Side-chain swaps in an antibody Fv against ferrous iron transport protein A

The surface this antibody covers on bacterial ferrous iron transport protein A runs from a pair of helical segments across neighbouring strands to a proline-containing loop. It mixes leucine, isoleucine and valine side chains with polar and acidic ones.

Target sequence: METRTLDQVKKGNFITIMHLPSGTIKVQLIRIGISEGDKVLCLERLPGGTIVIQKNRQEIAIGYDLARQIKFTAH

Starting Fv: VH: QITLKESGPTLVKPTQTLTLTCTFSGFGLTTKFVAVSWIRQPPGKALEWLASINGRDKKYNNPSLKSRLTVTKDTSKNQVVLTMTNMDPVDTATYYCARAGLDVLAGGIFDVWGQGTLVTVSS VL: DIQMTQSPSSLSTSVGDRVTITCRASQGIDLNLAWYQQKPGKAPKLLIYAAEILRSGVASRFSGSGSGTDFTFTISSLQPEDVATYFCQQGYSLPLTFGQGTKLEIK

In silico complex, binder last:
Amino acid sequence: METRTLDQVKKGNFITIMHLPSGTIKVQLIRIGISEGDKVLCLERLPGGTIVIQKNRQEIAIGYDLARQIKFTAH
Amino acid sequence: QITLKESGPTLVKPTQTLTLTCTFSGFGLTTKFVAVSWIRQPPGKALEWLASINGRDKKYNNPSLKSRLTVTKDTSKNQVVLTMTNMDPVDTATYYCARAGLDVLAGGIFDVWGQGTLVTVSS
Amino acid sequence: DIQMTQSPSSLSTSVGDRVTITCRASQGIDLNLAWYQQKPGKAPKLLIYAAEILRSGVASRFSGSGSGTDFTFTISSLQPEDVATYFCQQGYSLPLTFGQGTKLEIK
Repeated sequence: METRTLDQVKKGNFITIMHLPSGTIKVQLIRIGISEGDKVLCLERLPGGTIVIQKNRQEIAIGYDLARQIKFTAH
Repeated sequence: QITLKESGPTLVKPTQTLTLTCTFSGFGLTTKFVAVSWIRQPPGKALEWLASINGRDKKYNNPSLKSRLTVTKDTSKNQVVLTMTNMDPVDTATYYCARAGLDVLAGGIFDVWGQGTLVTVSS
Repeated sequence: DIQMTQSPSSLSTSVGDRVTITCRASQGIDLNLAWYQQKPGKAPKLLIYAAEILRSGVASRFSGSGSGTDFTFTISSLQPEDVATYFCQQGYSLPLTFGQGTKLEIK
């Protein structure tokens, strides 16, 4: 089982969010609908290192600086 | 590499209409997550946001200037155009275009800027 | 409109010193606060967003903190290349608004 940061995810991968950065950033991510344990699909990678993930029907953009602080695993 | 560059006239007379073009490269303006914005800075003063347009053609104007501003895009040319009517000497400023939409926590935050173009409004 | 008030308006200090700049929003903006650096004749450069997320390629001596209405920007050890104007910007609501800036100089 391999744990990597979200900036390394490939388009089309299903992943589980394992760790969010602590503190107020984590609180804000939870309010937006991103929680540890969530299963998400990487829909797209945009120029500049931003990824778009999909949870249910919600699409969420995660930029490189934030993505490198979020850990995931592919099972 | 992501870049933006402003072009247009550097001198306009009062009451004339200013048209500025932002030409960008290294990204597309095709999704709702990415926008191009116009921001100005009068000499020695604070920055002022003017207008934004995203890849799905959603437009936002500063309400204090709303009737004077039009923002449009041409996705095939990687261009965004600002039109500002009835120019006045107080509108003298450096005008920037910038990319917004870095991520979900960066709404309304400008992560890449053009070099800016000074527009002088004078008789 | 949300007003952003920075303090101080200018600051002169020595290489190696710790620099602290504050920004206050006229109403709560959660974490929707960015810090920019602008050198004379240049466009602004985004250093920090979401109050505390440091952009890739920005030196680690720069940091930000705060939430709600009170925000702090810190340079842990001032370097000669840090001479610039620094300003905050809220991304919480339209119209997007900027602080008036803090001009940083070396003695």

All the structures and binding outcomes here are computed, and none has been measured. Binder residues are labelled heavy or light, and numbering runs sequentially along each chain, without an antibody numbering scheme. Each design is made from the running best and compared with it, beginning with the starting Fv.

The design bearing light A50F + L54H is predicted to engage the target less tightly than the running best does. Both positions are in CDR-L2. Light Ala50 only grazes target Ile25, whereas the phenylalanine rests against target Gln28, and light position 54 hardly reaches target Asp65 with either side chain. Meanwhile heavy Leu105 loses its packing on target Ile25 and Leu29. The added ring may disturb the fit against this helix, though the swaps cannot be judged separately. Neither is kept.

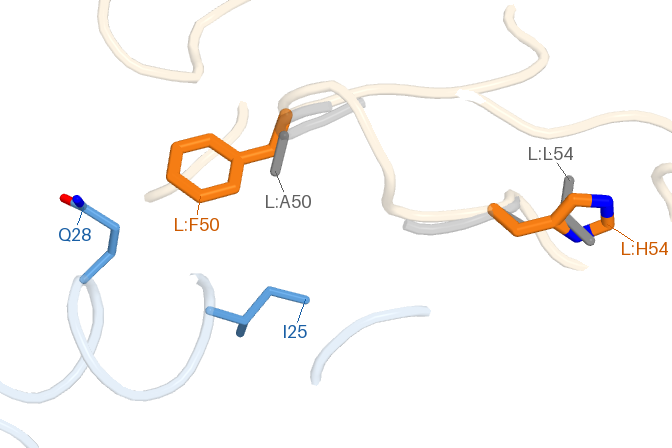
Light A50F + L54H near target Ile25 and Gln28, with old side chains in gray, new ones in orange and target residues in blue. Here and below, any dashes link polar atoms that lie close in one sampled model; the text goes by what most predictions agree on, which may be fewer bonds.

According to the prediction, heavy L105S + light S56L makes the binder far worse at holding the target. In the starting Fv, heavy Leu105 of CDR-H3 sits among target Ile25, Leu29 and Leu66, while light Ser56 lies against target Tyr64 and hydrogen-bonds through its backbone to target Asp65. The variant cannot be placed reliably, so its contacts are unknown. Putting a small polar serine into a hydrophobic cluster is a plausible cause, but the light swap may contribute too. Both are dropped.

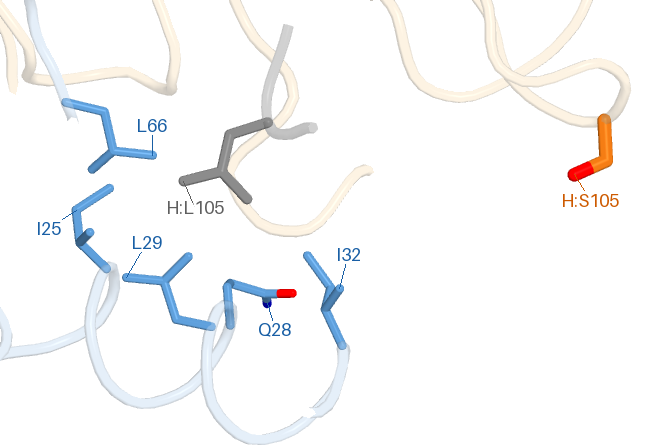
Heavy L105S laid onto the earlier design's pose, with target Ile25, Gln28, Leu29, Ile32 and Leu66.

With light E52D, the modelled complex seems more loosely bound. Light Glu52 in CDR-L2 leans on target Ile25. Aspartate keeps the charge but is one methylene shorter, and it hydrogen-bonds to target Thr24 instead. Heavy Leu105 also comes off target Ile25, which suggests that the new bond does not repay the lost cover on that isoleucine. The glutamate stays.

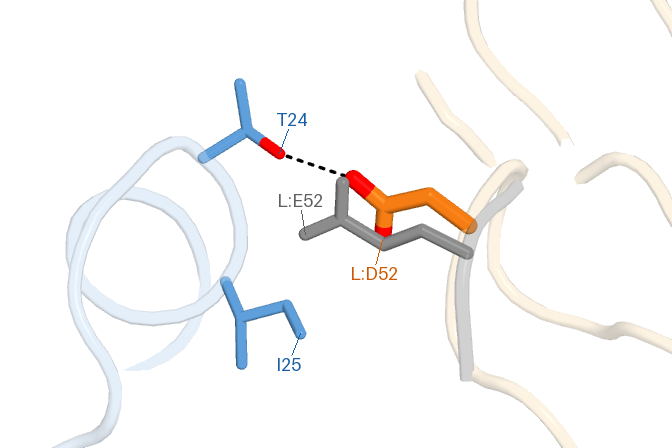
Light E52D beside target Thr24 and Ile25.

The next swap is heavy V104M, and its predicted effect is a looser hold on the target. Heavy Val104 in CDR-H3 fits against target Ile32 and Ile60 and makes a backbone-to-backbone hydrogen bond with target Ala61. Methionine keeps that bond and touches target Ile60 and Ala61, but gives up Ile32. Heavy Leu105 then picks up target Ile32 and leaves Ile25. A compact, branched valine probably suits this strand contact better than a long, flexible chain, and it is retained.

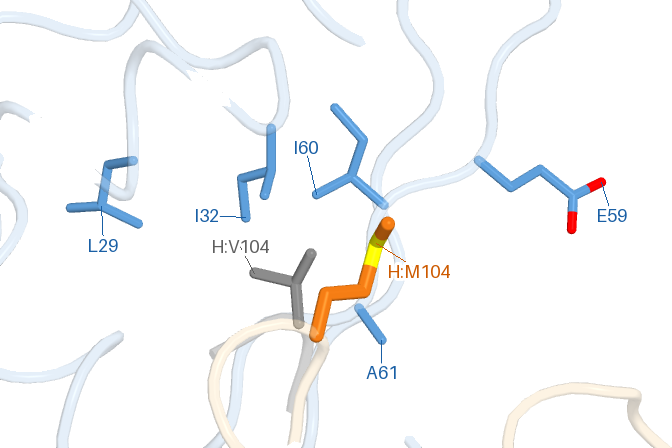
Heavy V104M among target Leu29, Ile32, Ile60 and Ala61.

With light I53F, the computed hold of the binder on the target loosens. Light Ile53 in CDR-L2 contacts target Ile25 and Asp65, and phenylalanine reaches Leu66 and Gln69 as well. However, heavy Asp103 loses its hydrogen bond to the backbone of target Gly63, and light Glu52 parts from target Ile25. The ring seems to gain its contacts at the expense of other residues, and the starting Fv remains the running best.

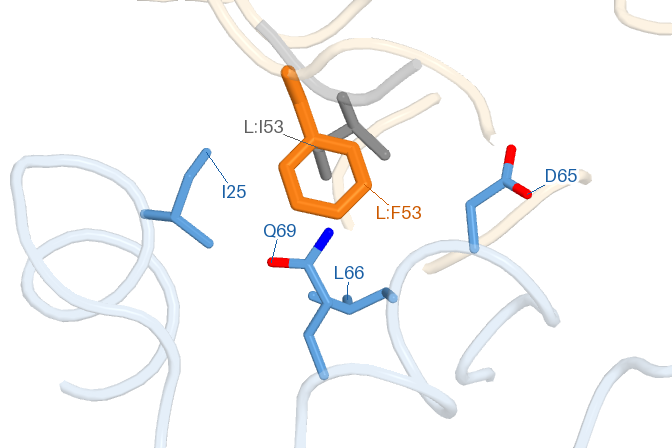
Light I53F with target Ile25, Asp65, Leu66 and Gln69.

The design bearing heavy G101E + light N32A is expected to engage the target more tightly than the running best does. Heavy Gly101 in CDR-H3 has no lasting contact, whereas glutamate reaches a hydrogen bond with Thr50 on a target strand. Light position 32 in CDR-L1 makes no steady contact before or after. A carboxylate is a good partner for a threonine hydroxyl, so that bond is the visible explanation, though an indirect effect of the alanine is possible. Both swaps are carried forward.

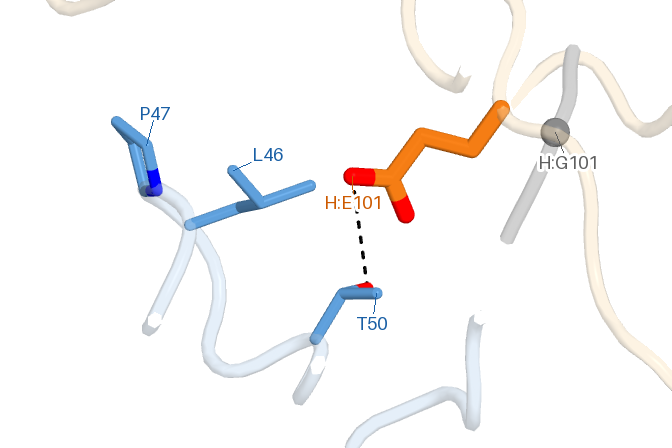
Heavy G101E near target Leu46, Pro47 and Thr50.

The prediction for heavy T31N + light I53M is a binder far worse at holding the target. Heavy position 31 in CDR-H1 only skims target Glu44 and Leu46 either way. In the running best, light Ile53 touches target Ile25, Asp65 and Leu66, and methionine loses Asp65. Light Tyr49 also loses a hydrogen bond to the backbone of target Leu66, although heavy Val104 gains packing on target Ala61 and Ile62. A poorer fit around target Asp65 may matter, but the contacts do not fully explain so large a drop. The pair is discarded.

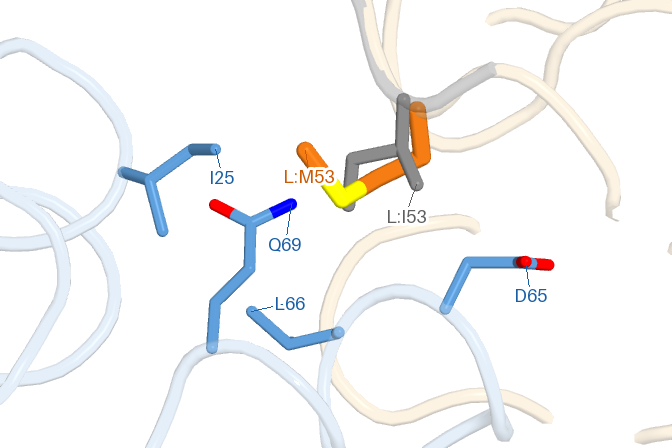
Light I53M with target Ile25, Asp65, Leu66 and Gln69.

With heavy F33I, the complex seems more loosely bound in the prediction. Heavy Phe33 in CDR-H1 spans target Val52, Glu59 and Ala61 on the strands. Isoleucine keeps target Val52 and Ala61 but trades Glu59 for Leu46. Heavy Lys32 settles against target Glu59 and heavy Val104 adds target Leu29 and Ala61, without making up the difference. A broad, flat ring probably covers these strands better, and the phenylalanine stays.

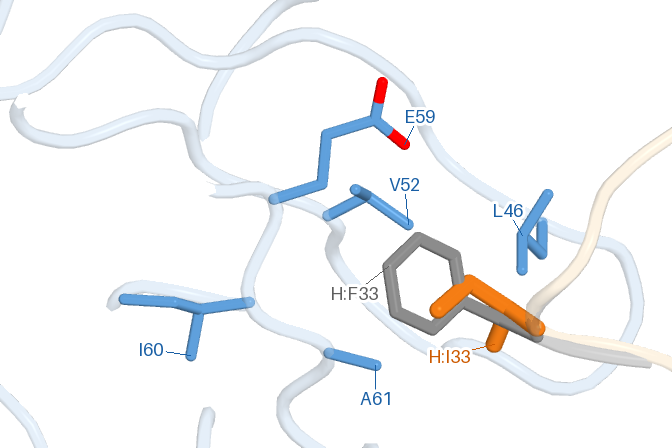
Heavy F33I over target Leu46, Val52, Glu59 and Ala61.

For light D30L + E52L, the computed effect is a looser hold on the target. Light Asp30 in CDR-L1 lies against target Gln28 and hydrogen-bonds to it, while leucine, whose side chain cannot make that bond, scarcely reaches it. Light Leu52 keeps the contact with target Ile25 and adds Thr24, and heavy Val104 gains target Ile62. Losing the polar contact may outweigh the extra packing, though either swap could be responsible. Neither goes forward.

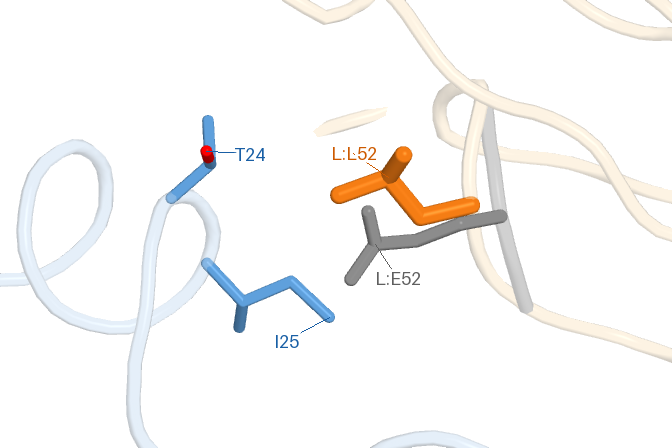
Light E52L beside target Thr24 and Ile25.

With heavy E101L + light L31Y, the predicted hold loosens. Heavy Leu101 cannot reproduce the glutamate's hydrogen bond and merely brushes target Thr50. Light Leu31 in CDR-L1 covers target Thr24, Ile25 and Gln28, whereas tyrosine misses Ile25. Light Asp30 also lets go of target Gln28, and light Tyr49 loses its bond to target Leu66. The heavy chain gains some packing on target Leu46, Ile60 and Ala61, apparently too little to offset losses on both chains. The running best is unchanged.

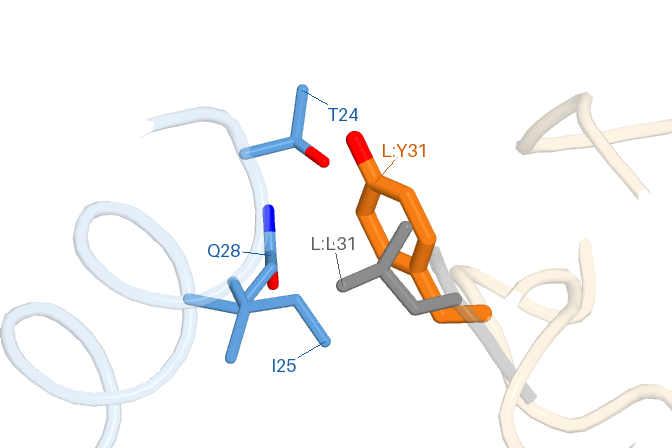
Light L31Y against target Thr24, Ile25 and Gln28.

The design bearing heavy T31Q + light L31H is predicted to engage the target far less tightly than the running best does. Heavy Gln31 now rests on target Leu46, which threonine only grazes, and heavy Lys32 forms a salt bridge with target Glu59. Light His31 hydrogen-bonds to target Thr24 and still touches Gln28, but leaves Ile25, and light Asp30 again loses target Gln28. Both rings tried at light position 31 thus accompany the same disruption, hinting that leucine fits this helix better. Still, both designs that replace heavy Thr31 fare very poorly, so that swap cannot be cleared. Both are dropped.

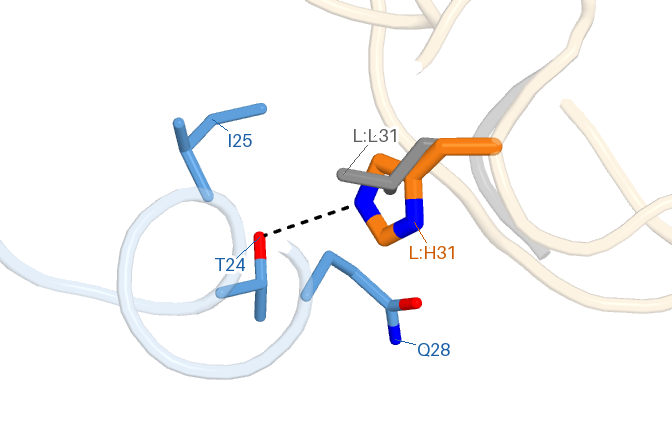
Light L31H against target Thr24, Ile25 and Gln28.

According to the prediction, heavy G108W + light Y49N makes the binder better at holding the target. Heavy position 108 in CDR-H3 has no steady target contact as glycine or tryptophan. Light Tyr49, a framework residue, lies against target Asp65 and hydrogen-bonds to it and to the backbone of Asp65 and Leu66. Asparagine keeps only a bond to target Asp65, against which light Arg55 now packs. These contacts do not explain the gain. Tryptophan might steady the loop, or the smaller asparagine might relieve crowding. Both swaps join the running best.

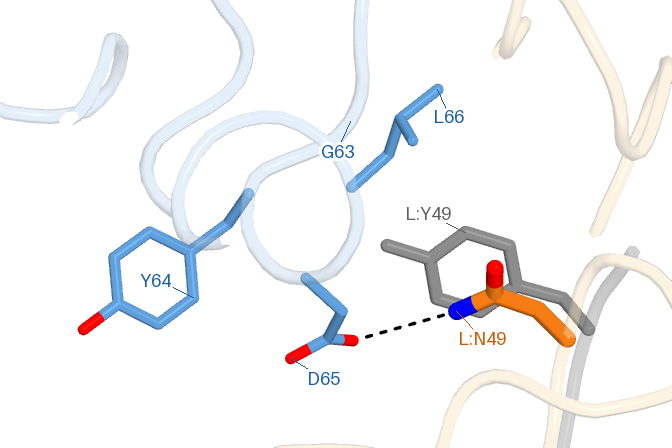
Light Y49N near target Gly63, Tyr64, Asp65 and Leu66.

With heavy D103L, the modelled complex seems more tightly bound. Heavy Asp103 in CDR-H3 hydrogen-bonds to the backbone of target Gly63, while leucine lies across target Ala61 and Gly63. Heavy Phe33 gains target Ile60 and heavy Val104 gains target Leu29 and Ile62, although heavy Leu105 leaves target Leu66 and light Asp30 leaves target Gln28. Alanine and glycine leave room for a nonpolar side chain, and leucine probably avoids the cost of stripping water from a carboxylate. This swap is made alone, so it earns the credit, and it is kept.

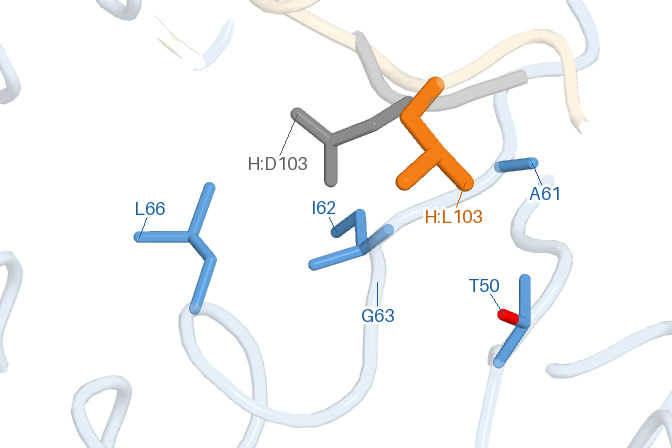
Heavy D103L with target Thr50, Ala61, Ile62, Gly63 and Leu66.

The swap heavy K32R leaves the predicted hold neither appreciably tighter nor looser. Heavy Lys32 in CDR-H1 hardly meets target Glu59, while arginine hydrogen-bonds to that residue's backbone. Such a bond may be worth little when it competes with water and ties down a flexible side chain. The running best keeps its lysine.

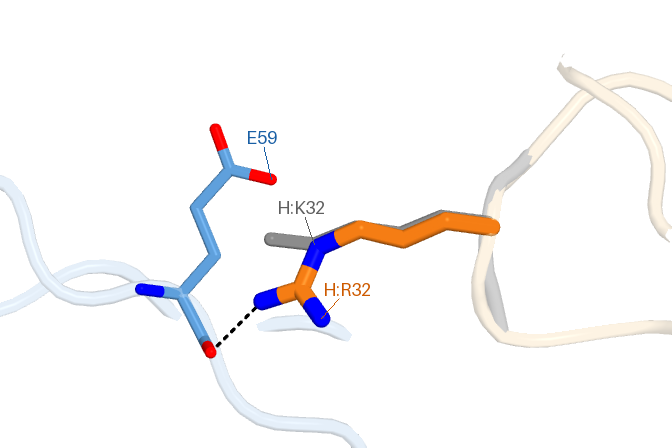
Heavy K32R beside target Glu59.

With heavy F33N, the binder's hold on the target is expected to loosen. Heavy Phe33 by now covers target Val52, Glu59, Ile60 and Ala61, and the small, polar asparagine reaches only Ala61. Together with the isoleucine result, this suggests that the site needs breadth as well as hydrophobicity. The swap is not kept.

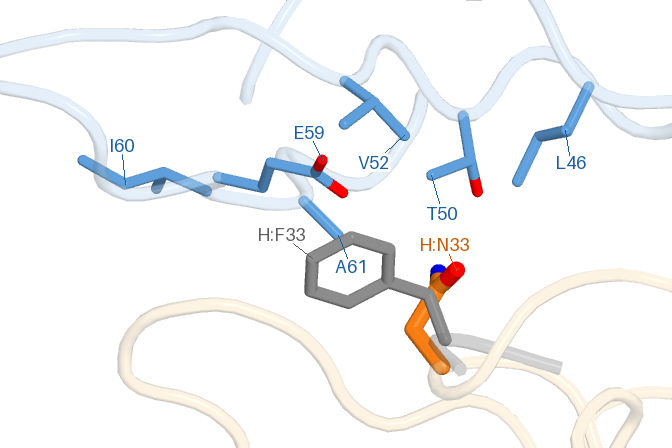
Heavy F33N over target Val52, Glu59, Ile60 and Ala61.

The best design overall carries heavy G101E + D103L + G108W and light N32A + Y49N, and its predicted binding ranks far above that of the starting Fv.

Its sequence: VH: QITLKESGPTLVKPTQTLTLTCTFSGFGLTTKFVAVSWIRQPPGKALEWLASINGRDKKYNNPSLKSRLTVTKDTSKNQVVLTMTNMDPVDTATYYCARAELLVLAGWIFDVWGQGTLVTVSS VL: DIQMTQSPSSLSTSVGDRVTITCRASQGIDLALAWYQQKPGKAPKLLINAAEILRSGVASRFSGSGSGTDFTFTISSLQPEDVATYFCQQGYSLPLTFGQGTKLEIK

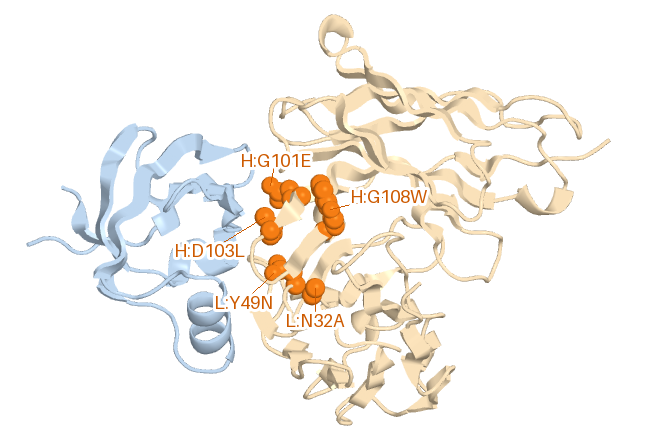
The whole final complex, with the target in pale blue, the binder in pale orange and the side chains that differ from the start as orange spheres.

The predictions favor a hydrophobic run in CDR-H3: heavy Leu103 over target Ala61 and Gly63, a compact heavy Val104 backbone-bonded to target Ala61, and heavy Leu105 against target Ile25, Gln28 and Leu29. Beside it they favor an aromatic ring at heavy position 33 and, on evidence from paired swaps, a glutamate at heavy position 101 to bond with target Thr50. Heavy Phe27 and Arg99 meet target Pro47, but neither is varied. On the light chain, Leu31, Glu52 and Ile53 are the preferred side chains against the target helices, with light Arg55 and Ser56 at target Asp65. Heavy Trp108 and light Asn49 are supported only as a pair, and light Ala32 only alongside heavy Glu101.

The same predictions argue against small polar residues at the hydrophobic positions, against shortening light Glu52, and against rings or longer chains where a branched aliphatic residue already fits. An added contact is no guarantee of tighter predicted binding, especially when other binder residues lose their places on the target.